# A nanobody against a bacterial ferredoxin domain, one step at a time

## The target and its site

The target is a (2Fe-2S) ferredoxin domain-containing protein from bacteria. Ferredoxins of this type hold an iron-sulfur cluster and carry electrons between proteins.

Target: MAPPLKAIGAEWQGAVLVCGKCTKKVGGGFGKKARTPLAKLLRKLLGLKKGRKAPLGIVETRCLGLCPKNAVAMIDARRPDQWLVVPKGADVAELAARIARVP

The binder is a nanobody, a single antibody domain that usually grips its target through three loops, CDR1, CDR2 and CDR3.

Starting nanobody: QVQLQESGGGLVQPGGSLRLSCAASGSISNLNLMGWYRQVPGKERELVATININDDPFFADSARGRFTISRGNAKNTVYLQMNNLKPEDTAVYYCWSVDLGPGGSETWGQGTQVTVSS

Here is the predicted structure of the unmutated complex.
Amino acid sequence: MAPPLKAIGAEWQGAVLVCGKCTKKVGGGFGKKARTPLAKLLRKLLGLKKGRKAPLGIVETRCLGLCPKNAVAMIDARRPDQWLVVPKGADVAELAARIARVP
Amino acid sequence: QVQLQESGGGLVQPGGSLRLSCAASGSISNLNLMGWYRQVPGKERELVATININDDPFFADSARGRFTISRGNAKNTVYLQMNNLKPEDTAVYYCWSVDLGPGGSETWGQGTQVTVSS
């Protein structure tokens, strides 16, 4: 029998994955001067702290295999079959509200 | 389990001001976002402003600079101060909240009419 896995508790009710490579290509891409990374801005909008006690995890990933121009690929892991392509400079407040509404 | 009740709507002339209030009741300790949407008949609801659990406000472009959003001392009331109102601000304004915690959900108020007309 293989050694047992160690489990550590967390309070995440879901995860949002944001392509880090896309983020670098657009120079951050969001916020007032289009220089704020999407993951950072979403975390601020939703009032999320980093760490396992947050109700939602926002994770910046390596390349997801979709390389949109002037946009950032993103996945809400609660709906992993529907990837999102977020154009540089988009109004992230509506995106944050959409993420908050997913069951 | 959360209930939202709006107040403060009404008729106002262009350039005027209104203050909308939204009182939340029920299980409010886990509300991550509260805020306001508005809807013109025949169109989708559109975001106006939000305030998160850390009191950080965010605004749609149409509201930025003219509107402010804040919480009351007990955190169960949210205010939208609307200044320099324009006819295009005419809409039904809905209070909105989201609980991101376990069993969390989205809640909408019933709406309050704001009419900006000369």

Residues are numbered by simply counting along each chain. Nothing here was tested at the bench: the structures and the effects on binding are all model predictions.

The site mixes greasy and charged ground. The target's L41, L45, L46, L48, P55, A93, A97 and A100 offer hydrophobic surface. Its K44 and R101 are positive, while D91 and E94 are negative.

In the starting design, CDR1 placed L33 on the target's L46, and the side chain of N32 hydrogen-bonded to that residue's backbone. In CDR2, the N52 side chain hydrogen-bonded to the backbone of the target's K44, and F58 covered K44 and L45. In CDR3, W96 sat on the target's A97, V98 on A100, and L100 on P55 and A100, while E106 formed a salt bridge with R101.

Each step below changed the best design so far, called the template. The substitutions come first, so there is a moment to guess.

## The L46 backbone and the R101 corner

Step 1 combined N32Y in CDR1 with E106W in CDR3. The result ranked far worse, so the starting design remained the template. N32 had been hydrogen-bonding to the backbone of the target's L46, and E106 had been paired with R101. With both replaced, the model no longer settled on a confident placement. A likely factor is charge: tryptophan is large and aromatic, but it cannot form a salt bridge with arginine. The two changes were not separated.

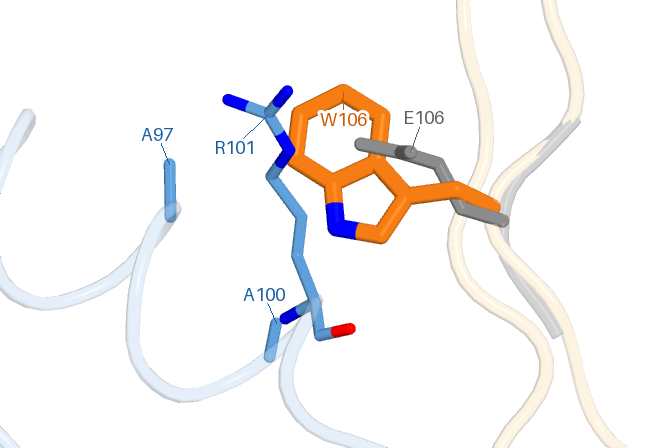
E106W, laid onto the earlier design's pose, near the target's A97, A100 and R101, with the old side chain in gray, the new one in orange and the target in blue. These views use one predicted model apiece and draw its polar contacts as dashes; the text follows the consensus of the predictions, so the two can differ.

Step 2 brought three substitutions: L31F in CDR1, D56Y in CDR2 and L100Y in CDR3. Predicted affinity was higher, and this design became the new template. L31 had made no lasting contact, whereas F31 rested on the target's P55. D56 had only grazed K44, and Y56 now covered K44 and L45. Y100 gave up the contact with P55 but stayed on A100, reached L46 and hydrogen-bonded to its backbone. Nearby, F58 moved from K44 toward A93. The probable reason is that tyrosine offers both an aromatic face and a polar hydroxyl. Which of the three mattered most is unknown.

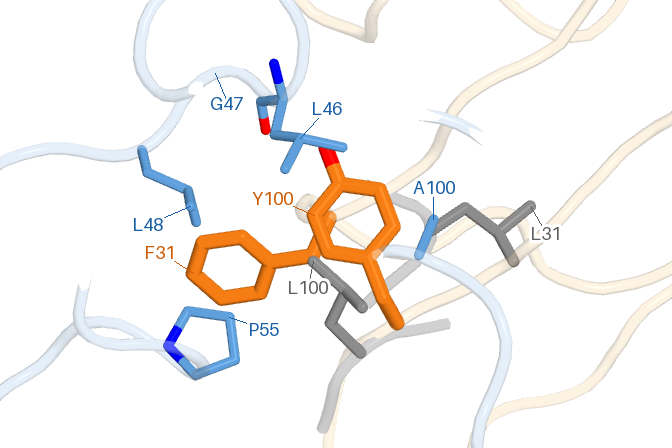
L31F and L100Y near the target's L46, G47, L48, P55 and A100.

## CDR1 and CDR2 across K44 to P55

Step 3 placed charge in two loops, with F31E in CDR1 and N52K and N54E in CDR2. It was far inferior by the score, and the template was kept. F31 had been lying on the target's P55, the N52 side chain had been hydrogen-bonding to the backbone of K44 and L45, and N54 had sat lightly by G47. None of the replacements had a confident position. Glutamate is a poor match for a greasy proline, and lysine at 52 would bring positive charge near K44, which may be part of the trouble.

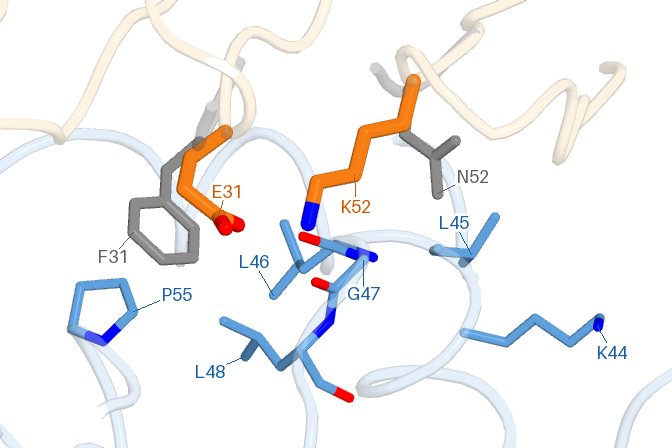
F31E and N52K, laid onto the earlier design's pose, near the target's K44, L45, L46, G47, L48 and P55.

Step 4 tested L33A in CDR1, F58D in CDR2 and E106Q in CDR3. The new design ranked far below the template, which was retained. L33 had made light contact with the target's L45, L46, A96 and A97. F58 had covered L41, L45 and A93, and E106 had held R101. Confidence in the pose was lost. Aspartate at 58 would put a negative charge where the target is greasy and where its own D91 is close, a plausible cause, though the other two changes may have contributed.

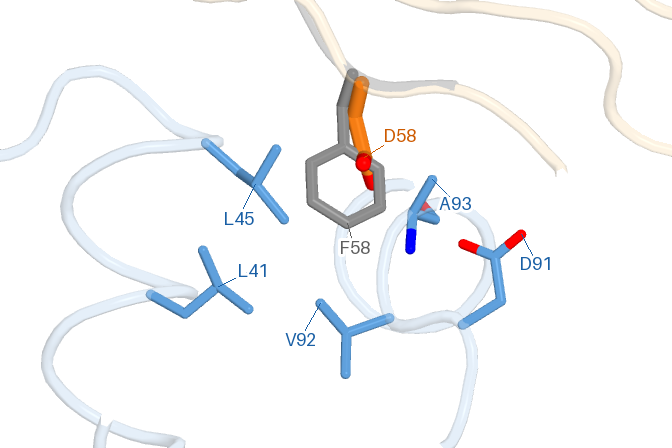
F58D, laid onto the earlier design's pose, near the target's L41, L45, D91, V92 and A93.

Step 5 changed F31V in CDR1, F59R in CDR2 and Y100L in CDR3. Predicted affinity was lower, though not drastically, and the template stood. V31 lost the hold on the target's P55, and R59 did not keep even the light touch on D91 that F59 had. L100 rested on P55 and A100 but gave up L46, including the hydrogen bond to its backbone. N52 and I53 gained contact with G47, which did not make up the difference. Leucine has no polar group to replace tyrosine's hydroxyl, and that probably counted against it.

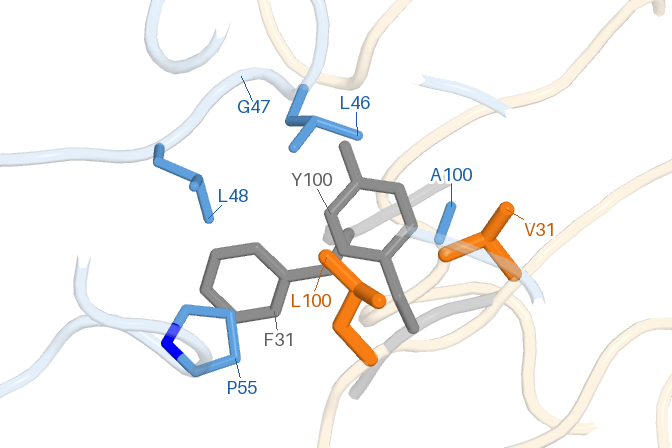
F31V and Y100L near the target's L46, G47, L48, P55 and A100.

## Where CDR2 meets K44 and L45

Step 6 joined Y56F in CDR2 to Y100M and E106P in CDR3. It ranked far worse and was not carried forward. F56 stayed on the target's K44 but left L45. M100 covered L46, P55 and A100 without the hydrogen bond to the L46 backbone. P106 still touched R101, but the salt bridge was gone, as expected for an uncharged side chain. More greasy contact at position 100 did not rescue the set, and the three effects cannot be told apart.

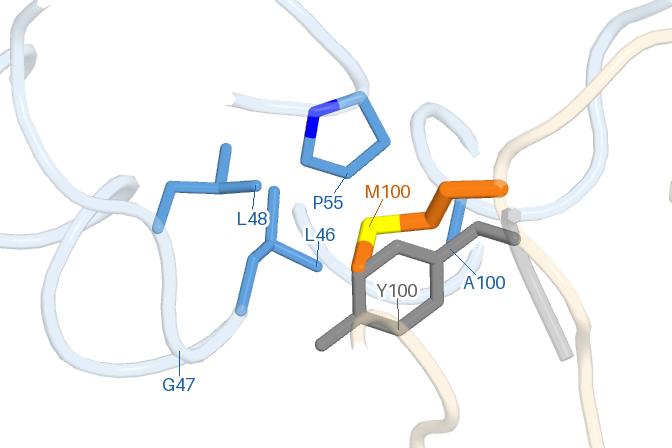
Y100M near the target's L46, G47, L48, P55 and A100.

Step 7 introduced Y56S in CDR2 with V98T and Y100H in CDR3. By the score it was far inferior, so the template did not change. Y56 had covered the target's K44 and L45, V98 had rested on A100, and Y100 had joined L46 to A100. No replacement was placed with confidence. Serine is much smaller than tyrosine and has no ring to spread over K44 and L45, which may have weakened that side.

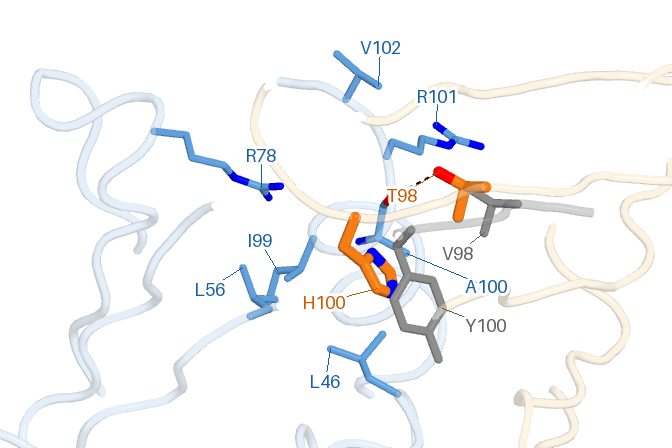
V98T and Y100H near the target's L46, L56, R78, I99, A100, R101 and V102.

Step 8 used F31N and L33P in CDR1 and Y56W in CDR2. Predicted affinity fell sharply, and the template was kept. F31 had sat on the target's P55, L33 had lightly touched the L45 to L46 and A96 to A97 stretches, and Y56 had covered K44 and L45. The new pose was not reliable at any of these positions. Asparagine is more polar than phenylalanine and so suits P55 less well, a possible contributor. Whether W56 could work alone remains open.

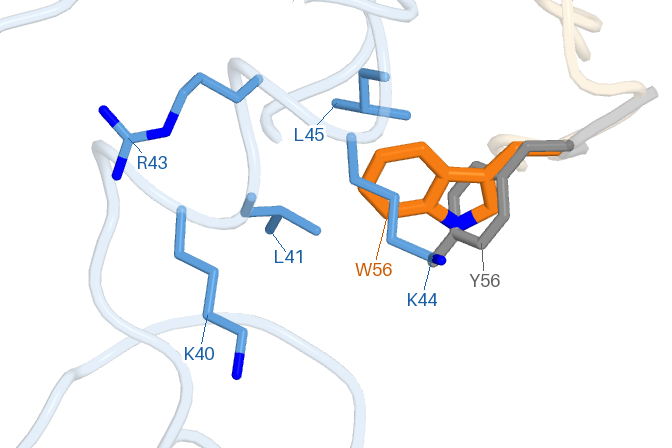
Y56W, laid onto the earlier design's pose, near the target's K40, L41, R43, K44 and L45.

## CDR2 from D91 to G47

Step 9 made two neighboring changes in CDR2, F58V and F59W. It scored about the same as the template, which therefore stayed in place. V58 kept the target's L45 and A93 but let go of L41. W59 still only grazed D91, now with a light touch on A93. Valine is smaller than phenylalanine but equally greasy, which probably explains why most of the contact survived.

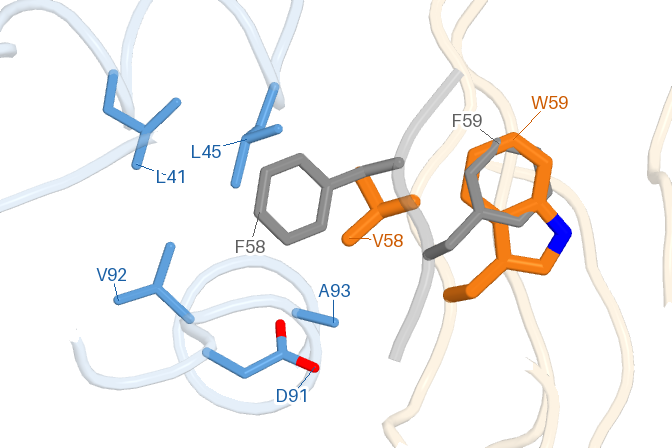
F58V and F59W near the target's L41, L45, D91, V92 and A93.

Step 10 changed T50D, N52L and N54S, all in CDR2. The design ranked far worse, leaving the template as it was. T50 had lightly touched the target's A93, N54 had done the same at G47, and the N52 side chain had been hydrogen-bonding to the backbone of K44 and L45. Afterward there was no trustworthy pose. Leucine's side chain cannot hydrogen-bond, so losing N52 is a reasonable suspect, but T50D and N54S were changed too.

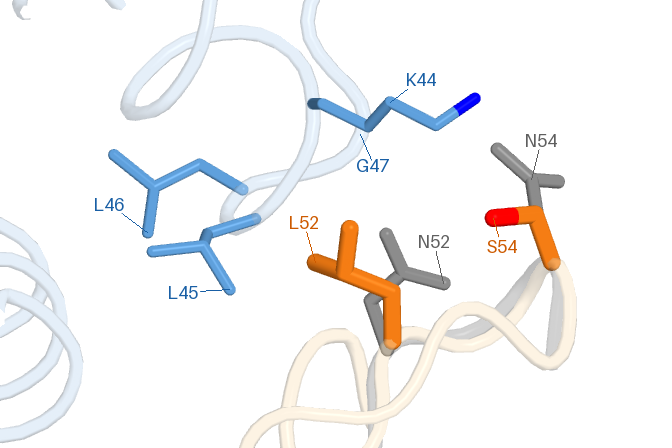
N52L and N54S, laid onto the earlier design's pose, near the target's K44, L45, L46 and G47.

## CDR3 along A97, A100 and R101

Step 11 combined P57A and F59L in CDR2 with V98L in CDR3. This version was superior by the score and became the template. Neither A57 nor L59 had a lasting contact with the target. L98 did: where V98 had rested on A100 alone, leucine reached A97, A100 and R101. The framework residue Y37 lost a hydrogen bond to R101. Leucine's longer side chain likely accounts for the wider contact, but the other two changes could also have helped.

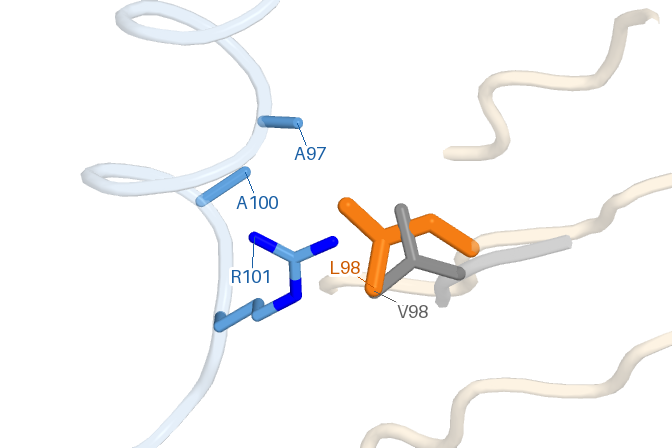
V98L near the target's A97, A100 and R101.

Step 12 tried Y56E in CDR2 and Y100W in CDR3. It ranked far below the template and was dropped. E56 only brushed the target's K44, despite the opposite charge. W100 spread over the target's L46, L48, P55, L56 and A100, but the hydrogen bond to the L46 backbone was gone. So were the hydrogen bonds from Y37 to E94 and from N52 to the L45 backbone. The larger ring brought more greasy contact, but apparently at the cost of polar contacts.

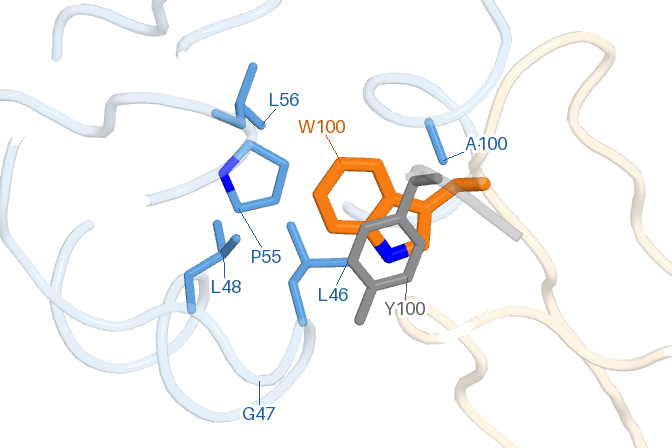
Y100W near the target's L46, G47, L48, P55, L56 and A100.

Step 13 paired Y56N in CDR2 with G104A and E106D in CDR3. Predicted affinity was much lower, and the template held. N56 kept the target's K44 but not L45. A104 rested on V102, which G104 had only skimmed. D106 preserved the salt bridge with R101. The lost L45 contact fits asparagine's smaller, ringless side chain, but the contacts alone do not explain so large a drop.

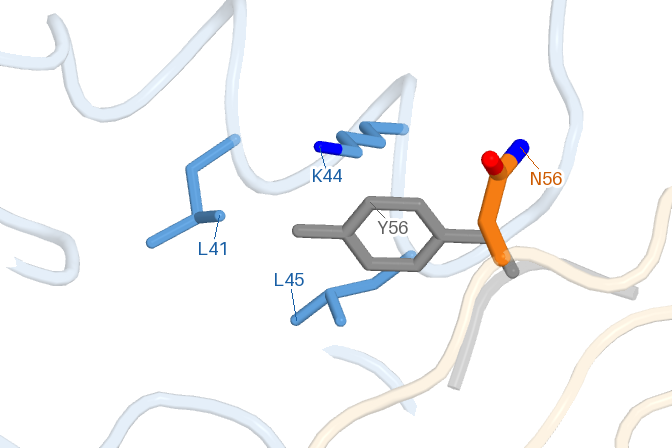
Y56N near the target's L41, K44 and L45.

## Position 58 and the D91 edge

Step 14 changed D55G and F58H, both in CDR2. The new design ranked better and became the template. Position 55 had no lasting contact before or after. H58 kept the target's L45 and A93, where F58 had been, and exchanged plain contact with D91 for a hydrogen bond. Histidine can hydrogen-bond and phenylalanine's side chain cannot, which probably helps beside an aspartate. A share of the gain from D55G cannot be excluded.

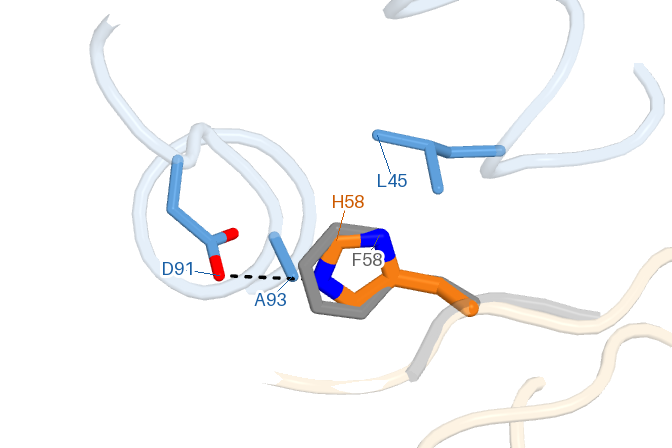
F58H near the target's L45, D91 and A93.

## The L48 and P55 patch, and the CDR3 rim

Step 15 put F31V in CDR1 together with E106P in CDR3. It was far inferior by the score, and the template remained. F31 had by now been covering both the target's L48 and P55, and E106 still held R101. The model could not place the variant with confidence. Valine is smaller than phenylalanine and proline has no charge, so both contacts were probably weakened.

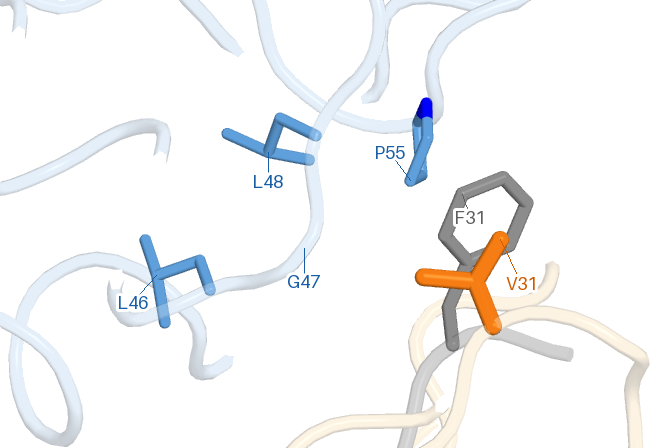
F31V near the target's L46, G47, L48 and P55.

Step 16 tested F31I in CDR1 and G104V in CDR3. The outcome was again a far worse rank, with no change of template. I31 found no lasting contact, while V104 rested on the target's P55. N32 and Y37 gained hydrogen bonds to the G47 backbone and to R101, but N52 lost its bond to the L45 backbone and L98 left A97. Isoleucine is greasy but has no flat ring, which may be why it did not replace F31.

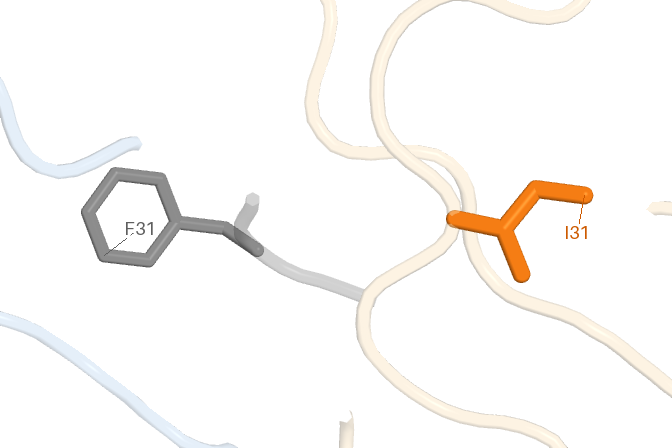
F31I, with the old binder laid onto the new pose and no target residue close enough to be drawn.

Step 17 changed two CDR3 residues, L98F and G104H. Predicted affinity dropped by a large margin, and the template was retained. F98 touched the target's A100 and R101 but gave up A97. H104 rested on Q13 and V102, and N52 lost its hydrogen bond to the L45 backbone. Contact was exchanged more than lost, so this picture does not account for the size of the fall.

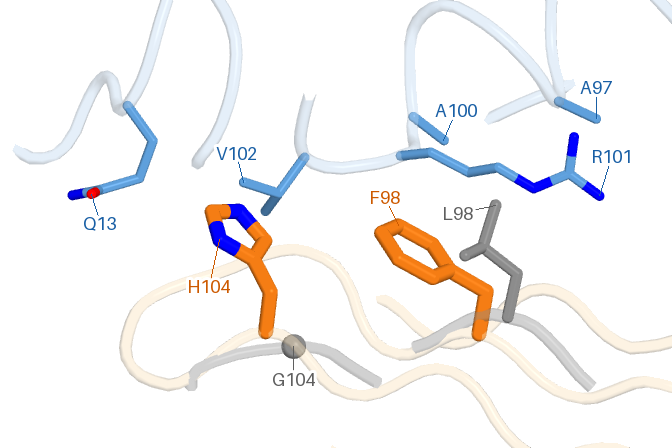
L98F and G104H near the target's Q13, A97, A100, R101 and V102.

Step 18 combined F31H in CDR1, Y56R in CDR2 and L98V in CDR3. It ranked worse, though not by the widest margin, and the template stayed. H31 kept the target's P55 but not L48. V98 touched A100 but left A97 and R101. R56 stayed on K44 and lost L45. Two positive side chains close together tend to repel, a likely penalty at position 56.

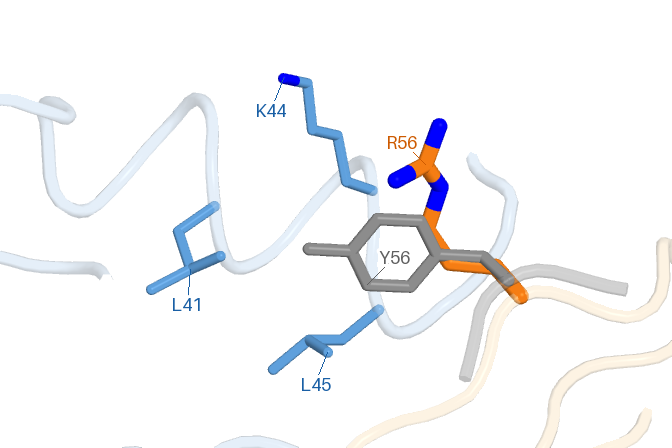
Y56R near the target's L41, K44 and L45.

Step 19 brought F31Y in CDR1, H58R in CDR2 and Y100F in CDR3. The design was far inferior by the score, and the template was kept. Y31 held the same target residues as F31, L48 and P55. R58 stayed on L45 and A93 but lost the hydrogen bond to D91, despite its opposite charge. F100 added P55 but lost the hydrogen bond to the L46 backbone. Phenylalanine lacks tyrosine's hydroxyl, which fits that last loss.

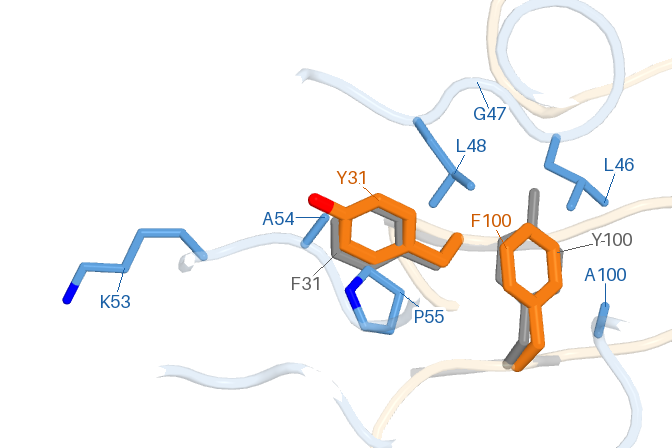
F31Y and Y100F near the target's L46, G47, L48, K53, A54, P55 and A100.

The series ended there, so the best design is the one from step 14. It ranked far better than the starting nanobody, and its predicted interface is confident.

Final design: QVQLQESGGGLVQPGGSLRLSCAASGSISNFNLMGWYRQVPGKERELVATININGYAHLADSARGRFTISRGNAKNTVYLQMNNLKPEDTAVYYCWSLDYGPGGSETWGQGTQVTVSS

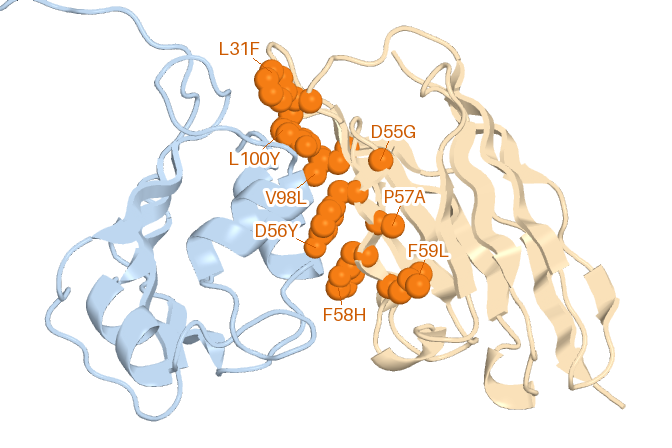
The whole final complex, with the target in pale blue, the binder in pale orange and the side chains that differ from the start as orange spheres.

## What this target wants from a binder

The predictions favor a greasy core edged with a few exact polar contacts. Nearly every step changed several residues, so these lessons describe patterns, not isolated effects.

At position 100, they favor tyrosine, which covers the target's L46 and A100 and hydrogen-bonds to the L46 backbone. Leucine, methionine, tryptophan and phenylalanine all kept greasy contact but lost that bond, and every set containing them fell behind. Histidine fared no better.

Position 56 also favors tyrosine, lying over the target's K44 and L45. Smaller, charged and other aromatic side chains all appeared in sets that ranked lower. Arginine carries the clearest warning, since it sits beside a lysine.

At position 31, phenylalanine suits the L48 and P55 patch. Valine and isoleucine lost their hold, and polar or charged choices came in losing sets. Tyrosine kept the contacts, so its own effect is unclear.

Position 98 favors leucine, long enough to reach the target's A97 and R101. At position 58, histidine combines contact with L45 and A93 with a hydrogen bond to D91. Valine was roughly neutral there alongside F59W, while aspartate and arginine came in sets that did far worse.

Two polar residues look best left alone. N52 hydrogen-bonds to the backbone of K44 and L45, and E106 pairs with R101. Every set that replaced either one ranked far worse, even when aspartate at 106 kept the salt bridge. N32, L33 and G104 also showed no gain from replacement, though never tested alone.

What to avoid, then, is negative charge on the greasy patches, positive charge beside K44, and extra bulk that costs a hydrogen bond. More contact did not reliably mean higher predicted affinity.